# A helical minibinder for a Roseibium RT0821/Lpp0805 family surface protein

The binder covers a patch of β-strands and adjoining loops on its target, an RT0821/Lpp0805 family surface protein from Roseibium. All structures and binding effects described here are computed, and none has been measured.

Target sequence, possibly a single domain of the protein: MQVGTDDLKTPTILTGSIPSAADEAYTDLSVEDRQSIAKNFDTLDKDLASGAGLDDLKLPWLNGISGNSGTISEINSTAFTQTGCLGFKTTANTISGIKLYSGTACRDITQKFAVTALTVSDA

Starting binder, 64 residues: SSEDEIYERIIKILREILAYLDEELEEALKSGDKKEAKLIAIAMPIIAFYIEYLEEILRERRNQ

Modelled complex:
Amino acid sequence: MQVGTDDLKTPTILTGSIPSAADEAYTDLSVEDRQSIAKNFDTLDKDLASGAGLDDLKLPWLNGISGNSGTISEINSTAFTQTGCLGFKTTANTISGIKLYSGTACRDITQKFAVTALTVSDA
Amino acid sequence: SSEDEIYERIIKILREILAYLDEELEEALKSGDKKEAKLIAIAMPIIAFYIEYLEEILRERRNQ
């Protein structure tokens, strides 16, 4: 169903600009939530260089703007050297309740981590 | 120092509590106990932030 004439001039999202997980992030977790999550990974540089296991770490995040918070766990760095990316899980405590996400964070061109994928996980 | 040992002991205990709470959260989600899951999920980042605070204190003390 097309909605209104304003959409006629806007390029559709289908032009290949959006990963599938981005829609879930906008509905449940904002850009600022994802930034709060990603900051945690910037502190792990030495652990990542040494190849130390990170799967026992529990790292907190809080977005003071949204009030959303959570705990990052199950950090997987096994492909980091090849891809620049980490796997992880995180809870998200929001006004609508709690959810568990599986996600991917990758270093961007500024050498800082950004969350590139989030998928709701059921445990 | 003995003070550093106390901080390390507290951090270790708090990490064990986090691991326990993570297991309890998983069980609460599986059993559908939404009230318990919410309480645990709110408490966990508070405890984890406190661990980070204590670790920062230890780092500052060791850099003196």
């Amino acid at each position: 169903m097309q909605v209104g004439t304003d959409d006629l001039k806007t390029p559709t999202i289908l032009t290949g600009s959006i990963p599938s997980a981005a829609d879930e992030a906008y509905t449940d977790l904002s850009v600022e939530d994802r930034q709060s999550i990603a900051k945690n990974f910037d502190t792990l540089d030495k652990d990542l260089a040494s190849g130390a296991g990170l799967d026992d770490l529990k790292l907190p995040w809080l977005n003071g703007i949204s009030g959303n918070s959570g705990t990052i766990s199950e950090i997987n760095s096994t492909a980091f050297t090849q891809t620049g990316c980490l796997g992880f899980k995180t809870t998200a405590n929001t006004i609508s309740g709690i959810k568990l996400y599986s996600g991917t964070a990758c270093r961007d061109i500024t050498q800082k981590f950004a969350v590139t994928a989030l998928t709701v996980s059921d445990a | 120092s003995s003070e550093d040992e106390i901080y390390e002991r507290i951090i270790k205990i708090l990490r064990e509590i986090l691991a326990y709470l993570d297991e309890e959260l998983e069980e609460a989600l599986k059993s559908g106990d939404k009230k318990e899951a919410k309480l645990i999920a709110i408490a966990m980042p508070i405890i984890a932030f406190y661990i980070e605070y204590l670790e920062e204190i230890l780092r500052e003390r060791r850099n003196q």

At the start, binder helix 1 meets target Lys58 through Leu18 and Asp22. Helix 2, from Ala41 to Glu52, lies across target Pro60, Trp61, Leu62, Gly70, Thr71, Asn93 and Ile98. Each variant is made from the running best and compared with it.

## Nonpolar contacts on the two helices

Leu18 to Gln changes a helix 1 residue that rests against target Lys58. Our model suggests that this greatly hinders recognition of the target. No reliable bound arrangement emerges, perhaps because a polar amide is a poor partner for the hydrocarbon stem of the lysine.

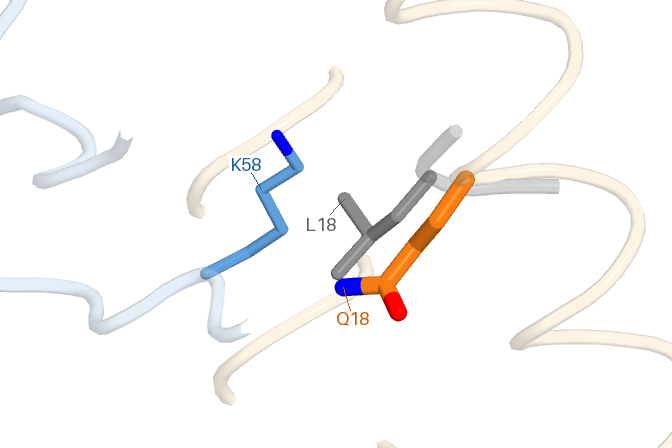
Binder Leu18 to Gln beside target Lys58, with the old side chain in gray, the new one in orange and target residues in blue. Each close-up shows one of several predicted models, with close polar atoms joined by dashes; only those that persist from model to model count as bonds in the text.

Phe49 to Met replaces the helix 2 ring that lies against target Pro60, Trp61 and Leu62. The predicted consequence for complex formation is a large loss. The binder cannot be placed with confidence, which suggests that a flexible nonpolar chain is no substitute for a broad, flat ring here.

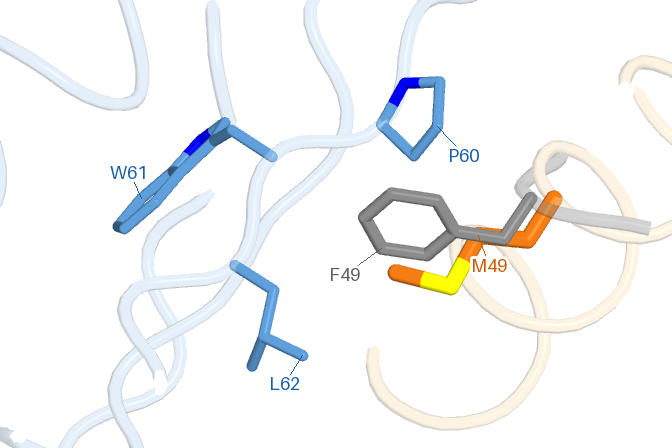
Binder Phe49 to Met, with target Pro60, Trp61 and Leu62.

Met44 to Asn, also on helix 2, alters the side chain touching target Thr71. It is predicted to weaken binding sharply. The model finds no convincing complex; asparagine is shorter and more polar, and probably cannot cover the threonine as methionine does.

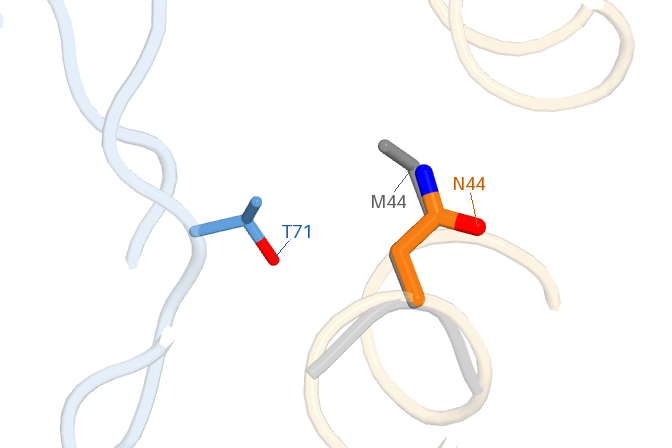
Binder Met44 to Asn, with target Thr71.

Leu18 to Phe puts an aromatic ring at the contact with target Lys58. The computed verdict is a badly impaired binder. Its placement is again uncertain, so nonpolar character alone seems insufficient at position 18.

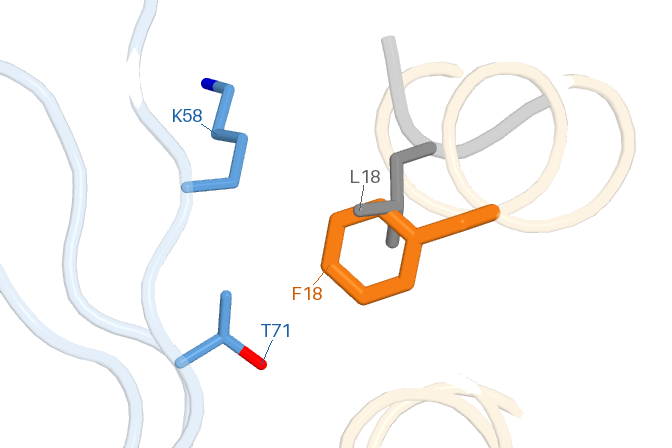
Binder Leu18 to Phe, with target Lys58 and Thr71.

## Around target Lys58 and Gly70

Asp22 to Trp replaces a helix 1 residue that touches target Lys58 and forms a salt bridge with it. Our model suggests that this greatly enhances recognition. The tryptophan still touches Lys58, reaches target Ser73, Lys89, Thr91 and Leu100, and hydrogen-bonds to Glu74. Elsewhere, binder Leu29 meets target Leu100, and binder Glu26 forms a salt bridge with Lys89 while coming near the like-charged Glu74. Broad coverage by the indole ring apparently outweighs the lost charge pair. This variant becomes the running best.

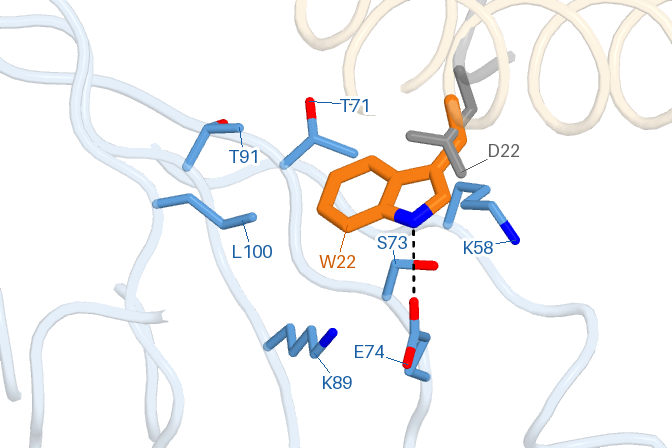
Binder Asp22 to Trp, with target Lys58, Thr71, Ser73, Glu74, Lys89, Thr91 and Leu100.

Pro45 to Gly removes the helix 2 ring that sits on target Gly70. For complex formation, the prediction is a large loss. No dependable binding mode is found. Target Gly70 has no side chain, so the binder probably has to supply the bulk that fills this spot.

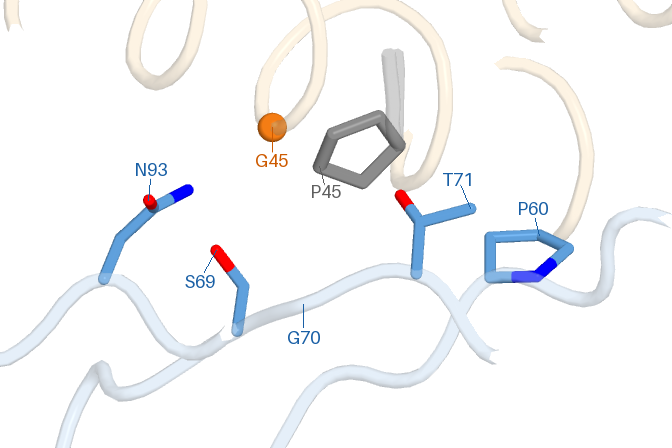
Binder Pro45 to Gly, with target Pro60, Ser69, Gly70, Thr71 and Asn93.

Leu18 to Ile swaps the residue against target Lys58 for its isomer. Modelled binding weakens greatly. Isoleucine still touches Lys58, so the contacts do not explain the drop. Taken with glutamine and phenylalanine, the result suggests that leucine's particular shape matters.

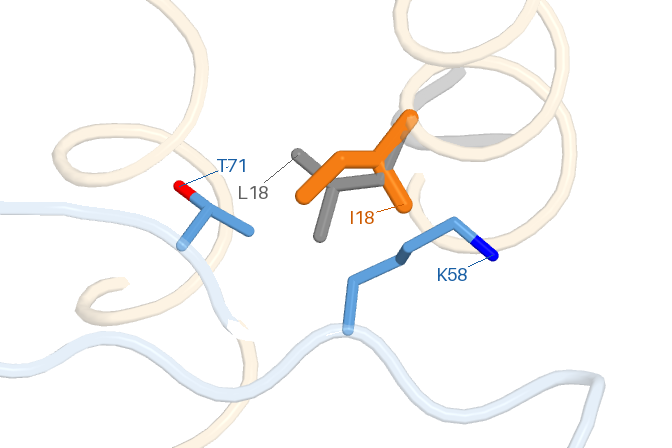
Binder Leu18 to Ile, with target Lys58 and Thr71.

Met44 to Glu introduces a charge where the binder meets target Thr71. The variant is predicted to be a much poorer binder. It has no well-defined position on the target, plausibly because a carboxylate, like the earlier amide, is costly to shield from water here.

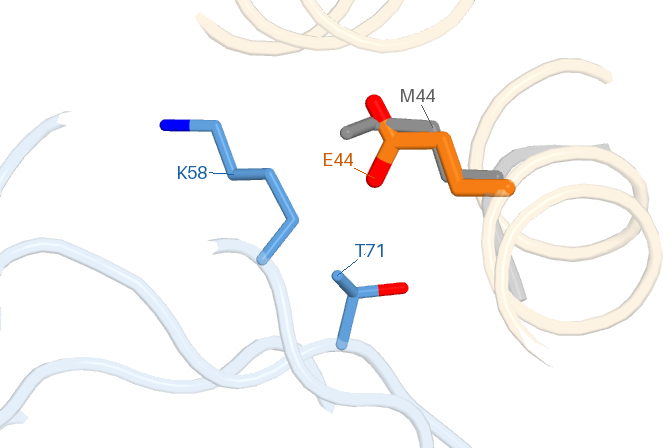
Binder Met44 to Glu, with target Lys58 and Thr71.

## The Glu74 edge and the central strands

Glu26 to Ile changes the helix 1 residue that pairs with target Lys89 and lies close to Glu74. Our model suggests that this clearly enhances recognition. Isoleucine only grazes target Leu100 and Ala123, so the benefit may come mainly from removing repulsion with Glu74, even at the price of a salt bridge. The running best now carries Trp22 and Ile26.

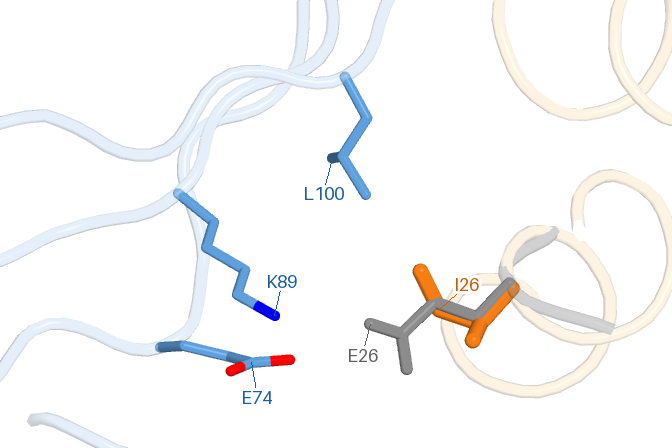
Binder Glu26 to Ile, with target Glu74, Lys89 and Leu100.

Pro45 to Tyr places a large aromatic side chain at the contact with target Gly70. The expected effect on complex formation is a large loss. Tyrosine reaches target Pro60, Leu62 and Ser69, but the hydrogen bond from the binder's Ala41 backbone to Asn93 disappears. Binder Met44 also leaves Thr71, and Phe49 leaves Trp61. The bulkier ring probably shifts helix 2 out of register.

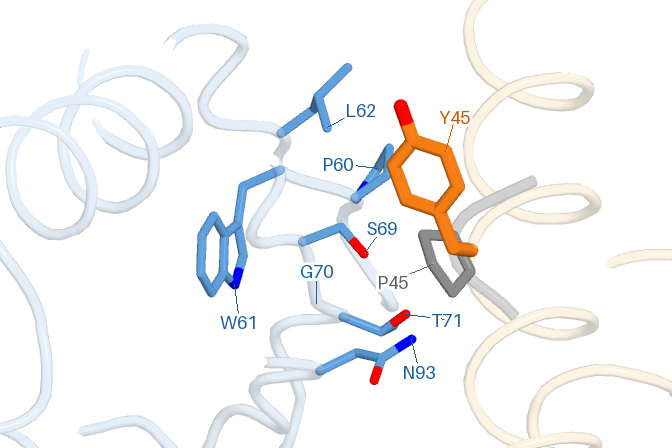
Binder Pro45 to Tyr, with target Pro60, Trp61, Leu62, Ser69, Gly70, Thr71 and Asn93.

Met44 to Glu, now made with Ile26 present, again alters the contact with target Thr71. It is predicted to weaken binding greatly. This time a complex is resolved, with glutamate only brushing target Thr71 and Thr91. Binder Leu25 meets Thr91, and Leu29 moves from target Leu100 to Ile98. Losing methionine's nonpolar contact seems to change how the whole binder sits.

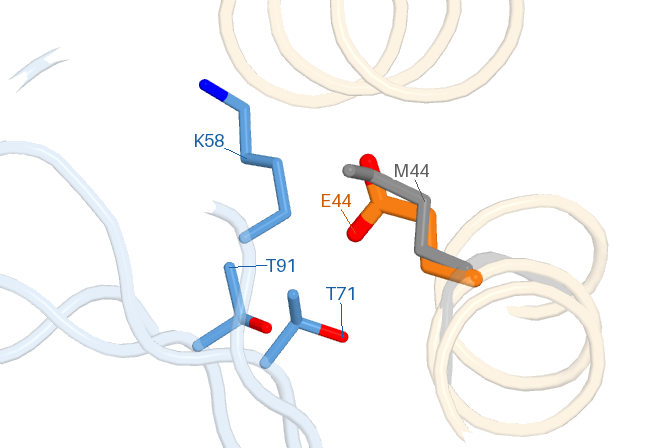
Binder Met44 to Glu, with target Lys58, Thr71 and Thr91.

Pro45 to Gly, also repeated with Ile26 present, removes the ring over target Gly70. The computed verdict is a severely impaired binder. Glycine makes no lasting contact, and binder Trp22 loses both target Lys89 and its hydrogen bond to Glu74. Binder Leu25 and Leu29 shift as in the preceding variant. A gap under helix 2 thus appears to unsettle helix 1.

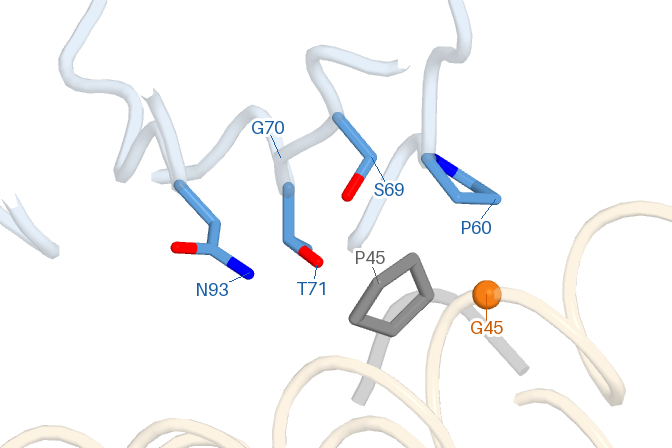
Binder Pro45 to Gly, with target Pro60, Ser69, Gly70, Thr71 and Asn93.

Leu18 to Phe revisits the contact with target Lys58, now alongside Trp22 and Ile26. Our model suggests that it strongly hinders recognition. Once more no trustworthy complex forms, consistent with a site that needs leucine's shape in either background.

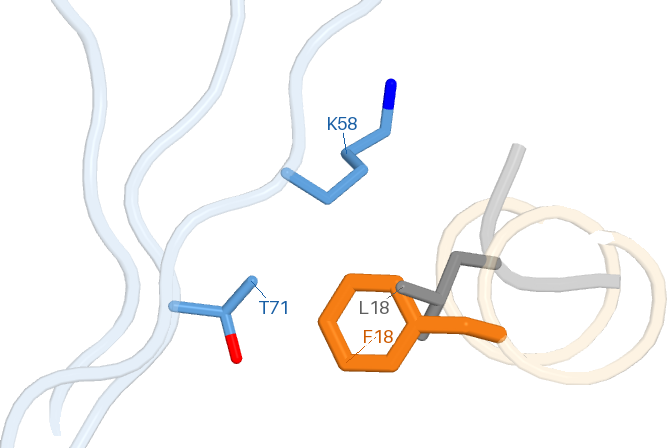
Binder Leu18 to Phe, with target Lys58 and Thr71.

## Along helix 1

Ser2 to Met changes a residue near the binder's N-terminus that has no persistent contact with the target. It makes essentially no difference to predicted complex formation. Methionine makes no lasting contact either, presumably being too far away, and is not carried forward.

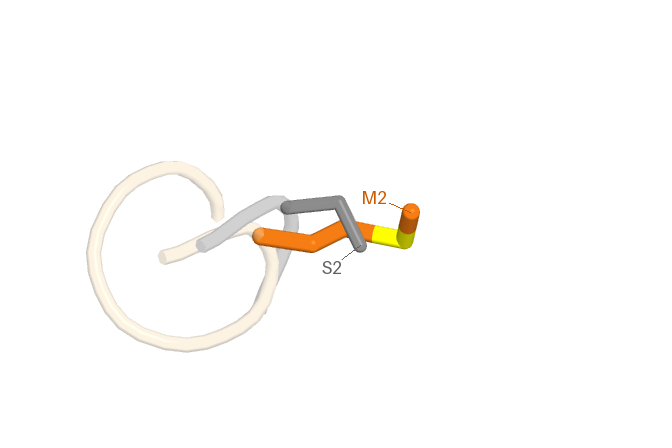
Binder Ser2 to Met, with no target residue close enough to draw.

Leu29 to Trp enlarges a side chain that touches target Leu100 and Ala123. Modelled binding stays about the same. Tryptophan keeps Leu100 and exchanges Ala123 for target Ile98 and Lys99, apparently an even trade. The running best keeps Leu29.

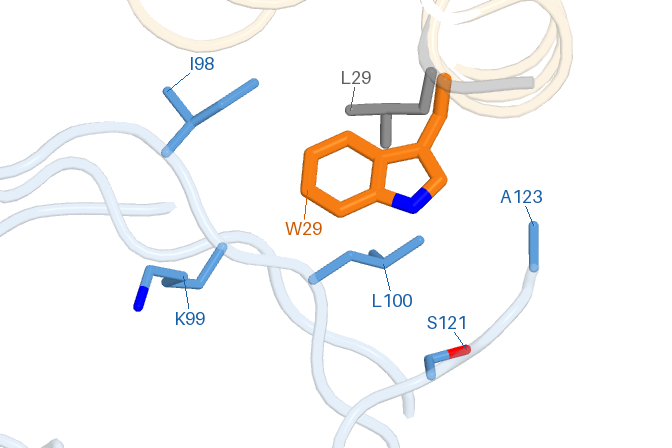
Binder Leu29 to Trp, with target Ile98, Lys99, Leu100, Ser121 and Ala123.

Ala19 to Glu adds a charge at a position that only skims target Lys58. The prediction is a roughly equivalent binder. Glutamate lies near the like-charged target Asp56, but water may screen the repulsion at this peripheral spot. Ala19 is retained.

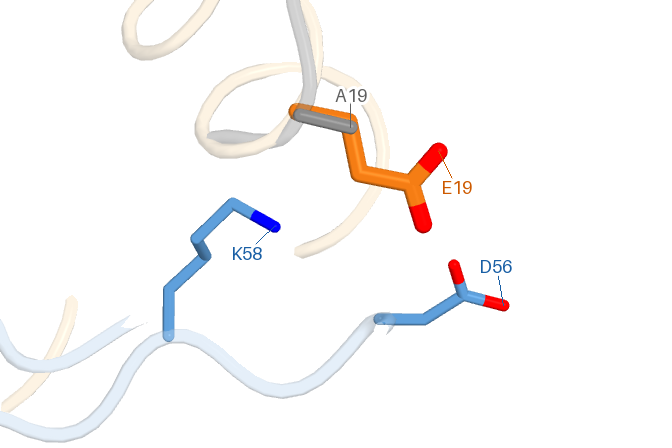
Binder Ala19 to Glu, with target Asp56 and Lys58.

## Helix 2 over target Ser69 and Gly70

Pro45 to Glu puts a flexible, charged chain in place of the ring on target Gly70. Our model suggests that this greatly hinders recognition. Glutamate touches target Ser69 and Gly70, hydrogen-bonding to Ser69 and to the Gly70 backbone. Binder Leu25 gains target Thr91 and binder Lys38 gains Asn93, but the Ala41 hydrogen bond to Asn93 is lost. Trp22 also leaves Lys89, and Leu29 leaves Leu100. As with glycine and tyrosine, the likely cause is loss of the compact fit that proline provides.

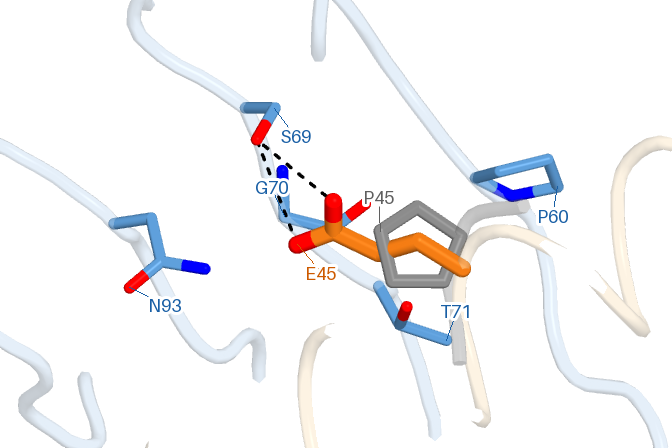
Binder Pro45 to Glu, with target Pro60, Ser69, Gly70, Thr71 and Asn93.

## What the target wants from a binder

The best design overall carries Asp22 to Trp and Glu26 to Ile. It is predicted to bind far better than the starting design, through a confidently modelled interface.

Final binder: SSEDEIYERIIKILREILAYLWEELIEALKSGDKKEAKLIAIAMPIIAFYIEYLEEILRERRNQ

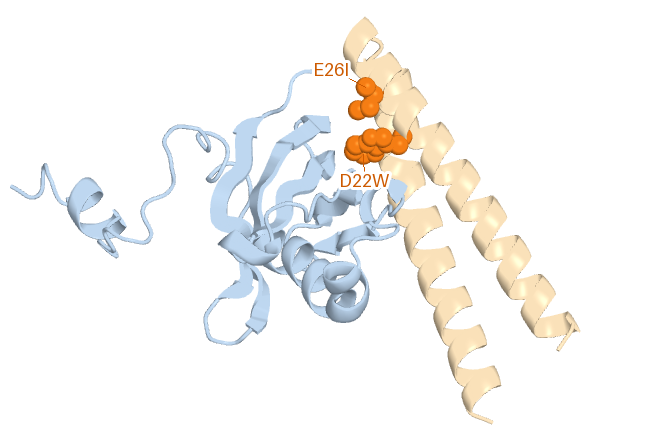
The final complex, with the target in pale blue, the binder in pale orange and the side chains that differ from the start as orange spheres.

On helix 1, the predictions favor leucine at position 18 against target Lys58, and tryptophan at 22 to span Lys58 to Leu100 and hydrogen-bond to Glu74. They prefer uncharged isoleucine to glutamate at 26, near Glu74. Position 29 accepts leucine or tryptophan against target Leu100, while 2 and 19 tolerate the substitutions tried.

On helix 2, they favor a long nonpolar side chain at 44 against target Thr71, compact proline at 45 over Gly70, and an aromatic ring at 49 across Pro60, Trp61 and Leu62. The interface also includes binder Ala41 against target Asn93 and Ile98, Ala48 and Glu52 against Pro60, and Lys30 against Ala123, though these positions are untested.

The predictions argue against polar side chains at 18 and 44, and against even similar nonpolar replacements at 18 and 49. They also disfavor replacing Pro45 with something smaller, bulkier or charged, since the extra contacts that tyrosine and glutamate make there come at the expense of the fit elsewhere.